Researcher: The target is a protein annotated as Transfer Agent, from Hyphomicrobiales, possibly just one domain of it. The site is a mix of helices and loops, and the binder is a nanobody, with both chains numbered sequentially.

Target sequence: MANKYRGEIDAKFDGRTYTLCLTLGALAELESAFEVDNLLDLTERFRQGSFRADDMIRILGAGLRGGGHCLSNDDVAEIRADGGITGIATCVSELLNATFASDEVIIPPQNAPESAPINQ

Starting nanobody: QVQLQESGGGLVQAGGSLRLSCAASAAVSSFLRYGWYRQAPGKERAAAAAARGDGSTNAADSVKGRFTISRDNAKNTVYLQMNSLKPEDTAVYYCAALLNPNRLRVYWGQGTQVTVSS

Modelled complex:
Amino acid sequence: MANKYRGEIDAKFDGRTYTLCLTLGALAELESAFEVDNLLDLTERFRQGSFRADDMIRILGAGLRGGGHCLSNDDVAEIRADGGITGIATCVSELLNATFASDEVIIPPQNAPESAPINQ
Amino acid sequence: QVQLQESGGGLVQAGGSLRLSCAASAAVSSFLRYGWYRQAPGKERAAAAAARGDGSTNAADSVKGRFTISRDNAKNTVYLQMNSLKPEDTAVYYCAALLNPNRLRVYWGQGTQVTVSS
């Protein structure tokens, strides 16, 4: 079902490949979770390195559910990505770029936030 | 504030057809993405059909081949053509769009009820 939407990426967690997509429903979920009325504020916050580990879990969770996977944010918090917190931040960057790049929003890759590792 | 208004819902016999319309207060040509979502009783809202601004479309597996999303810029309307309707298609149908009039966000309509009787 979610595999049919544009803006999909593949990511590898715990040796398995998952499809992620920020569908319209996933975007609406993020608007609510981050209490933003402009999705560009969300992308700017990520670009500036302002995301905590919990914020990245929310974005990954929305993307995984949009990709058709039945994973809660608690389930996502237990995932180990290749490269640890930096690998998770790279995945979030790829997902946001796949979602917004054709809408003339470009989000450069960034290093993981230094203050809050996701699994620590 | 952009507003979306659905119409065209109602009661229809199984095997029948309906065409839903979504009128917008902003130009539909400015929609970056748009789609139809539905919520059946006791279920979460789920995608039915979606499109990007370039006209590419997709549909959920459960409605593939039966539902077609389209956009008519001249009438400023997004449509959902629903054919070969089944009782499991009974739901509230919502129009949604991603656009940036001065803020980039998802806008939702109020929903229209579709009921398919056997």
């Amino acid at each position: 079902m979610a595999n049919k939407y544009r803006g999909e990426i593949d990511a590898k967690f715990d040796g398995r490949t998952y499809t992620l997509c920020l569908t319209l429903g996933a975007l609406a979920e993020l608007e609510s979770a981050f209490e933003v009325d402009n999705l560009l504020d969300l992308t700017e916050r990520f670009r500036q390195g302002s995301f905590r580990a919990d914020d990245m879990i929310r974005i990954l969770g929305a993307g995984l559910r949009g990709g058709g996977h039945c994973l809660s944010n608690d389930d996502v918090a237990e995932i180990r990505a290749d490269g640890g917190i930096t690998g998770i931040a790279t995945c979030v960057s790829e997902l946001l770029n796949a979602t917004f790049a054709s809408d003339e929003v470009i989000i450069p890759p960034q290093n993981a936030p230094e203050s809050a590792p996701i699994n620590q | 504030q952009v507003q979306l208004q659905e119409s065209g819902g109602g009661l229809v016999q199984a095997g029948g057809s309906l065409r839903l319309s979504c009128a917008a207060s902003a130009a539909v040509s400015s929609f970056l993405r748009y789609g139809w979502y539905r919520q059946a009783p006791g279920k979460e809202r789920a995608a039915a059909a979606a499109a990007r601004g370039d006209g590419s479309t997709n549909a959920a597996d459960s409605v593939k081949g039966r539902f077609t999303i389209s956009r008519d810029n001249a009438k400023n309307t997004v449509y959902l053509q629903m054919n070969s309707l089944k009782p499991e298609d009974t739901a509230v149908y919502y129009c949604a769009a991603l656009l940036n009039p001065n803020r980039l966000r998802v806008y939702w309509g109020q929903g229209t009820q579709v009921t398919v009787s056997s």

Modeller: The structures are models, and every effect on binding is a computed estimate that no experiment has tested.

Researcher: The first trial changes the binder's Leu32 to Val in CDR1 and Asn58 to Thr in CDR2. Leu32 rests against the target's Asp103, while Asn58 grazes its Arg6. What happens?

Modeller: The pair is predicted to weaken binding greatly. The complex cannot be modelled reliably, and either substitution could be responsible. The starting design remains the baseline.

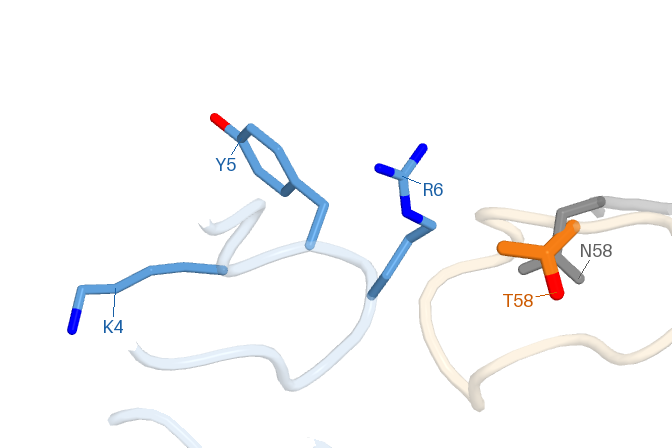
Asn58 to Thr near target Tyr5 and Arg6, with the old side chain gray, the new one orange and target residues blue. The close-ups each come from a single predicted structure, whose polar contacts are dashed; some don't hold up in repeat predictions, and the text doesn't count them.

Researcher: What about Leu32 to Val with Arg103 to Ser? The binder's Arg103, in CDR3, lies against target Asp37 and Asn38 and forms a salt bridge with Asp37.

Modeller: The calculation strongly disfavors this, and the binding geometry is uncertain. Serine cannot keep that salt bridge, but the valine may also contribute.

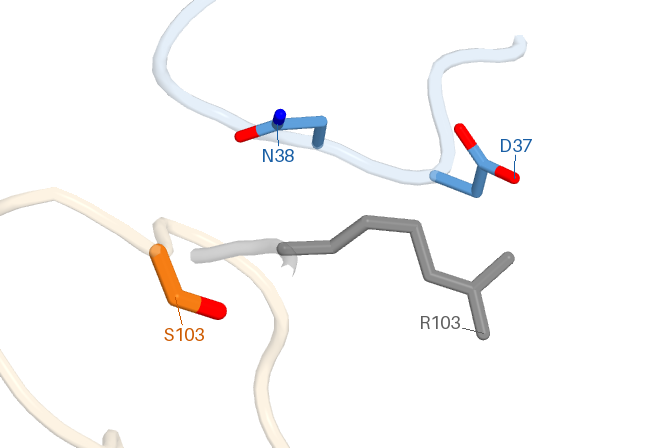
Arg103 to Ser, laid onto the earlier design's pose beside target Asp37 and Asn38.

Researcher: Next is Arg33 to Tyr in CDR1. The arginine contacts target Leu24 and hydrogen-bonds to the backbone of Thr99.

Modeller: Predicted affinity decreases sharply, with no dependable placement. A rigid, neutral ring probably cannot replace a flexible side chain that combines a nonpolar stem with a charged, hydrogen-donating tip.

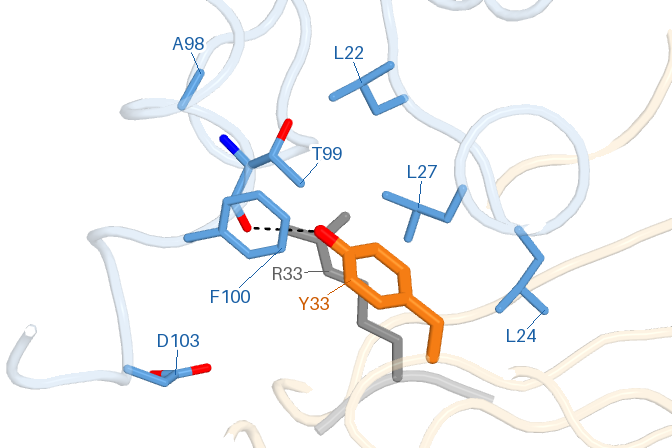
Arg33 to Tyr among target Leu24, Thr99 and Asp103.

Researcher: And Gly35 to Tyr in CDR1 with Leu98 to Asn in CDR3? The glycine just brushes target Leu24, and the leucine sits against target Leu27.

Modeller: This variant is predicted to bind much worse, and its position is unresolved. Tyrosine might crowd the interface, or asparagine might spoil a hydrophobic contact.

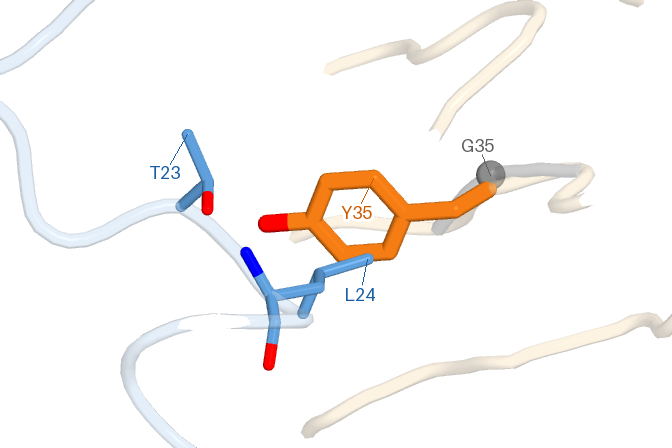
Gly35 to Tyr, overlaid on the earlier design's pose near target Thr23 and Leu24.

Researcher: Suppose CDR2 takes Gly53 to Arg and Asn58 to Thr. Gly53 has no consistent target contact, and Asn58 only skims Arg6.

Modeller: Together they are predicted to strengthen binding, and both enter the baseline. Arg53 forms a salt bridge with target Glu104, and Thr58 packs against Arg6. The binder's Arg33 and Arg52 now engage Asp103, and Arg52 also bonds to the Arg6 backbone. Backbone hydrogen bonds are lost from Arg33 to Thr99 and from binder Tyr37 to Leu24. Better charge pairing with this acidic stretch may explain the gain, though neither substitution can be credited alone.

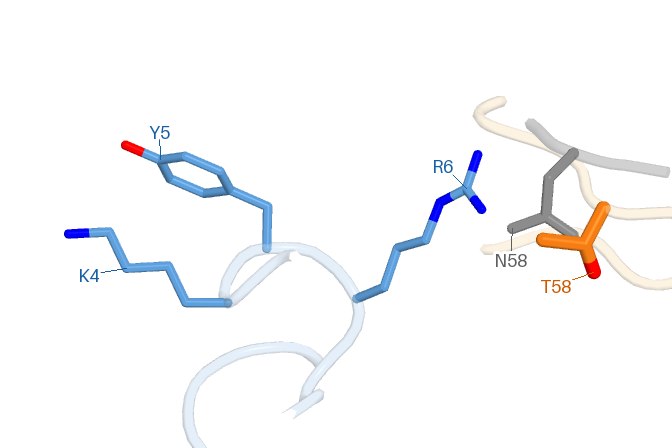
Asn58 to Thr beside target Lys4, Tyr5 and Arg6.

Researcher: How does Arg103 to Ser fare by itself? The arginine still contacts target Asn38 and pairs with Asp37.

Modeller: It is predicted to weaken binding severely, leaving no trustworthy model of the complex. This isolates the substitution and suggests that arginine's reach and charge matter at Asp37.

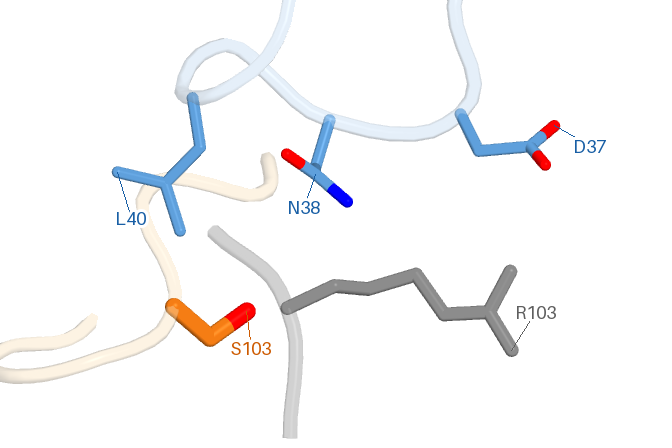
Arg103 to Ser near target Asp37, Asn38 and Leu40.

Researcher: Now Arg105 to Asp in CDR3, where the arginine makes only glancing contact with target Glu31, Asp37 and Leu39.

Modeller: Predicted affinity decreases steeply, and no clear binding mode emerges. Aspartate would bring negative charge near the target's carboxylates, and such repulsion can act without close packing.

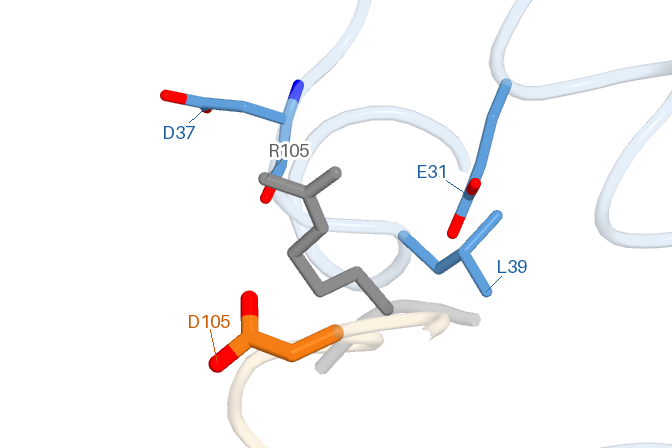
Arg105 to Asp, superimposed on the earlier design's pose near target Glu31, Asp37 and Leu39.

Researcher: What about Leu32 to Val alone? In this baseline, the leucine lightly touches target Asp103 and Val105.

Modeller: It is heavily disfavored by the calculation, with no reliable docking. Those faint contacts do not explain so large an effect. Valine, which branches close to the backbone, might disturb the shape of CDR1.

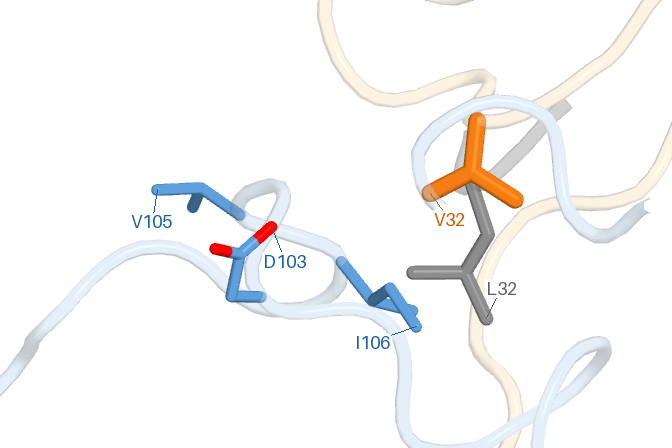
Leu32 to Val beside target Asp103, Val105 and Ile106.

Researcher: The next trial takes Leu98 to Arg, at the binder's contact with target Leu27.

Modeller: The variant is predicted to bind far worse and has no well-defined orientation. Burying a charge against leucine is probably costly. A need for a nonpolar residue here would also fit the earlier pair containing asparagine.

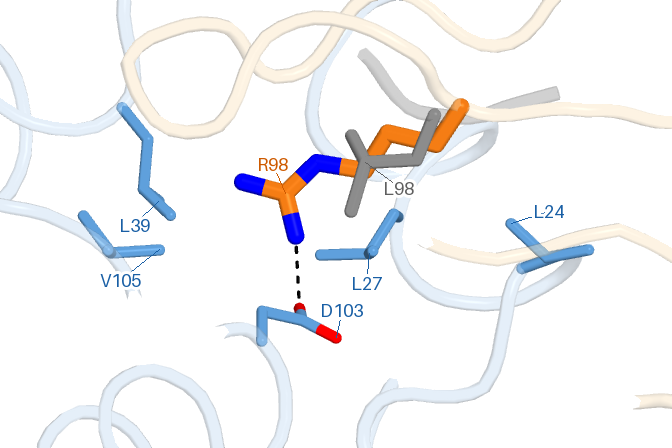
Leu98 to Arg among target Leu24, Leu27 and Leu39.

Researcher: And Val106 to Asn in CDR3? The valine nestles against target Leu24, Leu27, Ala28 and Glu31, and its backbone hydrogen-bonds to Glu31.

Modeller: A large decrease in affinity is predicted, and the arrangement becomes uncertain. Asparagine could in principle keep the backbone bond, so the likelier problem is a polar amide against a largely hydrophobic helix face.

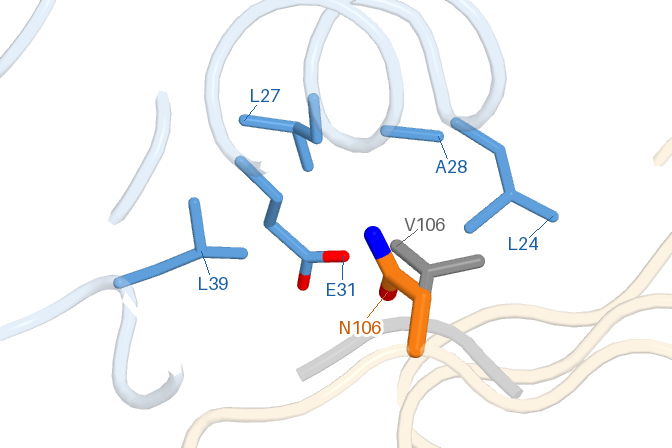
Val106 to Asn, placed on the earlier design's pose by target Leu24, Leu27, Ala28 and Glu31.

Researcher: Consider Arg33 to Val with Arg52 to Tyr. Each arginine forms a salt bridge with target Asp103. Arg33 also contacts Leu24 and bonds to the Leu22 backbone, while Arg52 lies along Arg6 and hydrogen-bonds to its backbone and to Ser102.

Modeller: The calculation disfavors this by a wide margin and yields no convincing complex. Neither replacement is charged, so the loss of the network around Asp103 is a plausible cause.

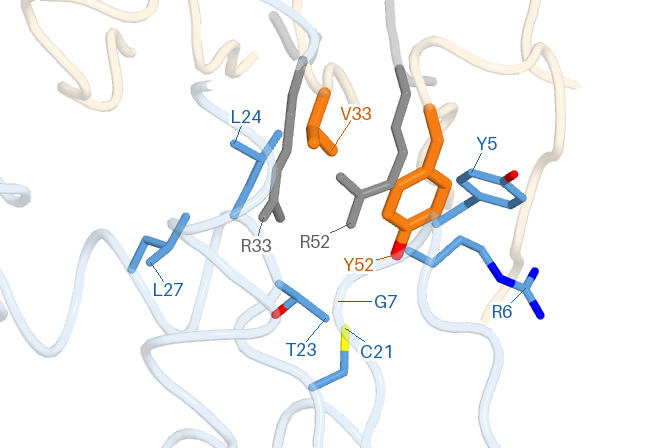
Arg33 to Val and Arg52 to Tyr near target Arg6, Thr23 and Leu24.

Researcher: What does Leu32 to Phe do, given the leucine's marginal contact with target Asp103 and Val105?

Modeller: It is predicted to weaken binding greatly, with the placement again in doubt. Both a smaller and a larger hydrophobic residue fare poorly, which hints that leucine's shape matters, though the contacts do not show why.

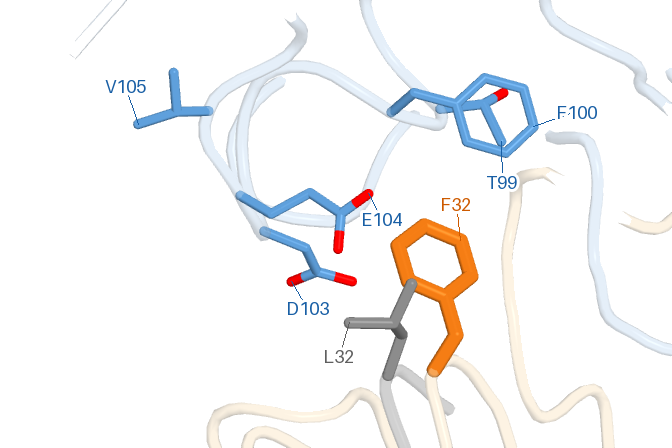
Leu32 to Phe near target Phe100, Asp103 and Val105.

Researcher: Next comes Arg33 to Leu with Arg52 to Gln. These are the arginines that share target Asp103, with Arg33 also reaching Leu22 and Leu24, and Arg52 reaching Arg6 and Ser102.

Modeller: Predicted affinity decreases markedly, and no binding mode is dependable. Leucine can pack and glutamine can hydrogen-bond, but neither offers a positive charge. That may be what is missing, although the two effects cannot be separated.

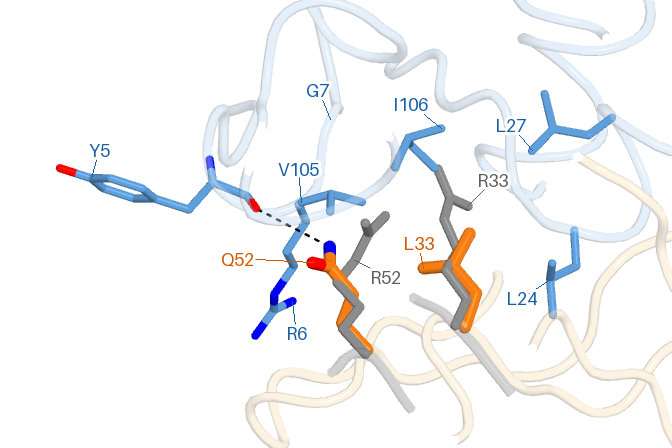
Arg33 to Leu and Arg52 to Gln near target Arg6, Leu24 and Leu27.

Researcher: How about Asp54 to Asn with Ser56 to Thr? Neither CDR2 residue has a persistent contact with the target.

Modeller: The calculation favors this pair, which is carried forward. Asn54 hydrogen-bonds to the backbone of target Tyr5, and Thr56 packs against Tyr5 and Arg6. An amide can donate a hydrogen bond where a carboxylate cannot, and threonine adds a methyl group for packing. Either or both may account for the gain.

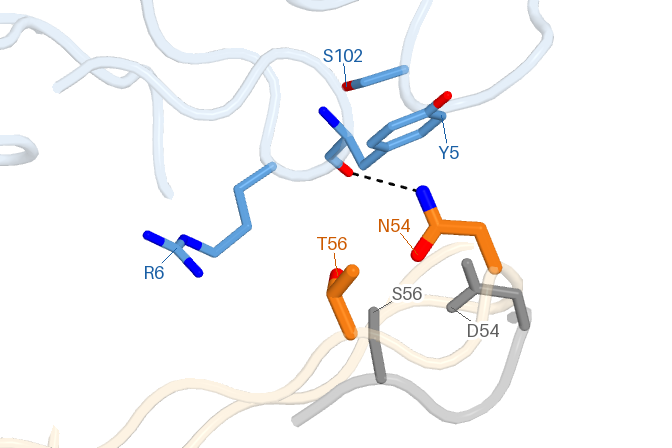
Asp54 to Asn and Ser56 to Thr beside target Tyr5, Arg6 and Ser102.

Researcher: Now Arg103 to Ser with Leu104 to Phe in CDR3. Arg103 contacts target Asp37 and Asn38. Leu104 packs against Leu39, Leu40, Phe100 and Val105, with its backbone bonded to Asn38 and to the Leu39 backbone.

Modeller: This is predicted to bind much worse, without a credible docked structure. Ser103 was already strongly disfavored alone, so the trial says little about phenylalanine.

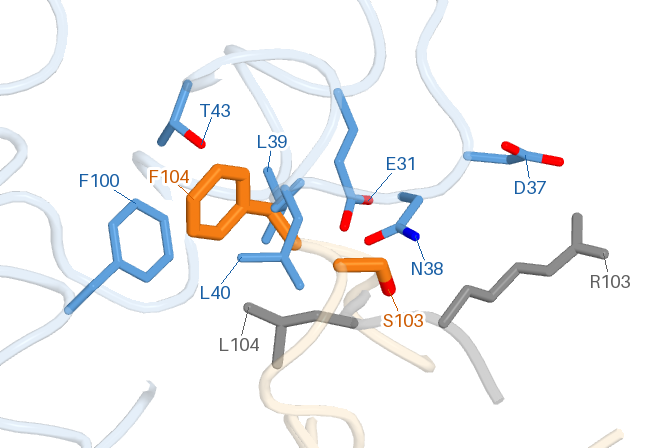
Arg103 to Ser and Leu104 to Phe, laid onto the earlier design's pose near target Asp37, Leu39, Leu40 and Phe100.

Researcher: What about Arg33 to Ile with Thr56 to Ser? Arg33 engages target Leu22, Leu24 and Asp103, while Thr56 leans on Tyr5 and Arg6.

Modeller: Predicted affinity decreases greatly. Ile33 keeps only the Leu24 contact, while Ser56 retains its packing and bonds to the Tyr5 backbone. The binder's Arg52 loses its bonds to Arg6, Ser102 and Asp103. New contacts from binder Leu32 to Phe100, Arg52 to the Thr99 backbone and Arg53 to Asp103 apparently do not compensate. Losing Arg33 is the likelier cause, though it is not isolated here.

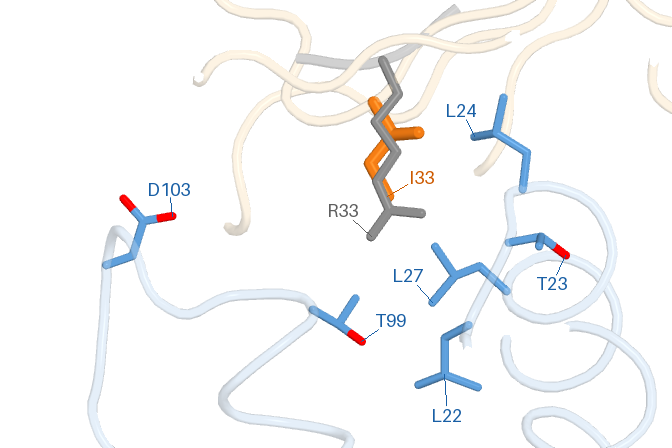
Arg33 to Ile among target Leu22, Leu24 and Asp103.

Researcher: And Ala96 to Val, at the base of CDR3? The alanine scarcely reaches target Leu24.

Modeller: This substitution is predicted to strengthen binding and joins the baseline. Val96 packs against Leu24, so its extra methyl groups probably fill a small hydrophobic gap.

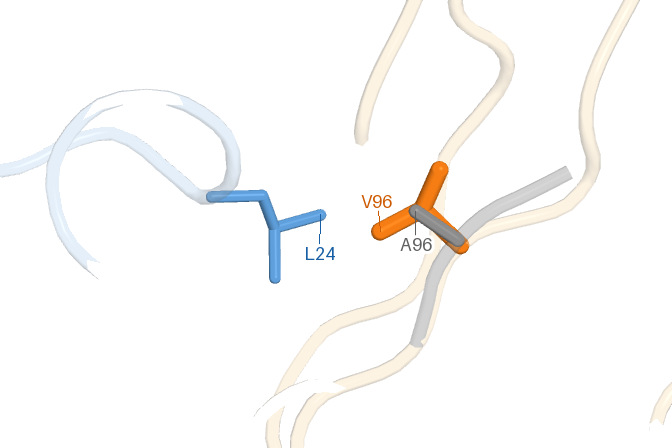
Ala96 to Val beside target Leu24.

Researcher: What follows from Thr58 to Asn with Leu104 to Phe? Thr58 rests on target Arg6. Leu104 contacts Leu39, Leu40 and Phe100 and makes backbone bonds to Asn38 and Leu39.

Modeller: The pair is strongly disfavored by the calculation. Asn58 only grazes Arg6. Phe104 keeps the packing and the Leu39 bond but loses the bond to Asn38. The binder's Leu98 lets go of Leu27, and its Arg103 stops packing on Asp37 and Asn38, although Arg105 gains a salt bridge with Asp37. The larger ring may displace CDR3, but the change at position 58 could contribute too.

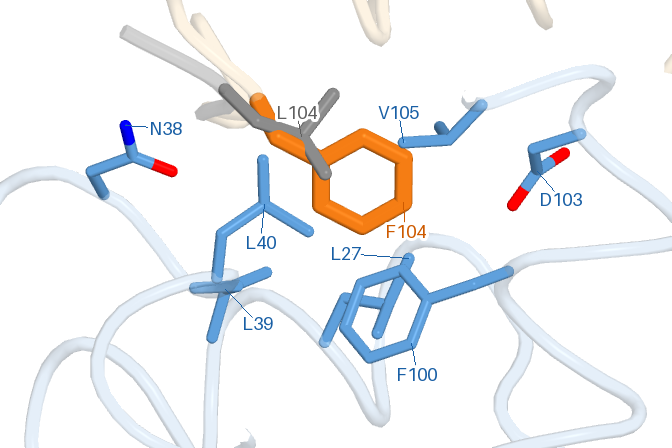
Leu104 to Phe among target Asn38, Leu39, Leu40 and Phe100.

Researcher: Which design comes out best overall?

Modeller: The one carrying Gly53 to Arg, Asp54 to Asn, Ser56 to Thr, Asn58 to Thr and Ala96 to Val. It is predicted to bind far better than the start, with a confidently modelled interface.

Its sequence is: QVQLQESGGGLVQAGGSLRLSCAASAAVSSFLRYGWYRQAPGKERAAAAAARRNGTTTAADSVKGRFTISRDNAKNTVYLQMNSLKPEDTAVYYCVALLNPNRLRVYWGQGTQVTVSS

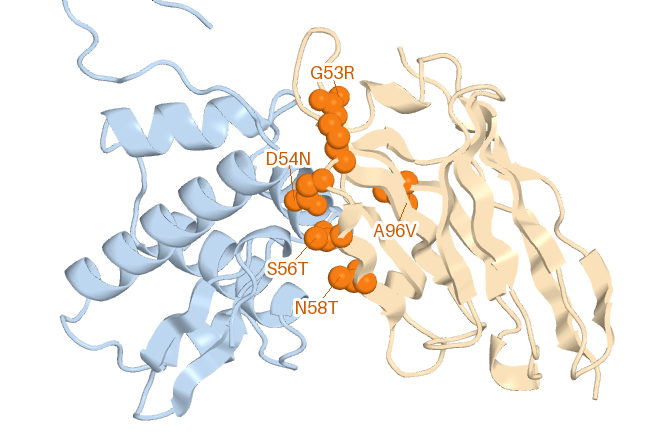
The final complex, with the target pale blue, the binder pale orange and side chains that differ from the start as orange spheres.

Researcher: So what does this target want from a binder?

Modeller: The predictions favor hydrophobic packing flanked by positive charge. The binder's Val96, Leu98 and Val106, with framework Tyr37 and Trp108, cover the target helix around Leu24, Leu27 and Ala28. Leu104 fits against target Leu39, Leu40 and Phe100 while its backbone supplies hydrogen bonds.

Arginine is favored at binder positions 33 and 52, facing Asp103, and at 103, facing Asp37. In CDR2, Asn54, Thr56 and Thr58 offer modest-sized polar side chains to target Tyr5 and Arg6. Arg53 arrived in a favored pair, but its salt bridge is absent from the final model, so its role is less certain.

The predictions argue against removing the arginines that face those aspartates, placing an acid at binder position 105, or putting polar or charged groups at 98 and 106. They also favor keeping Leu32 despite its sparse contacts. Aromatic residues at 35 and 104 deserve caution, though each appears only alongside another substitution.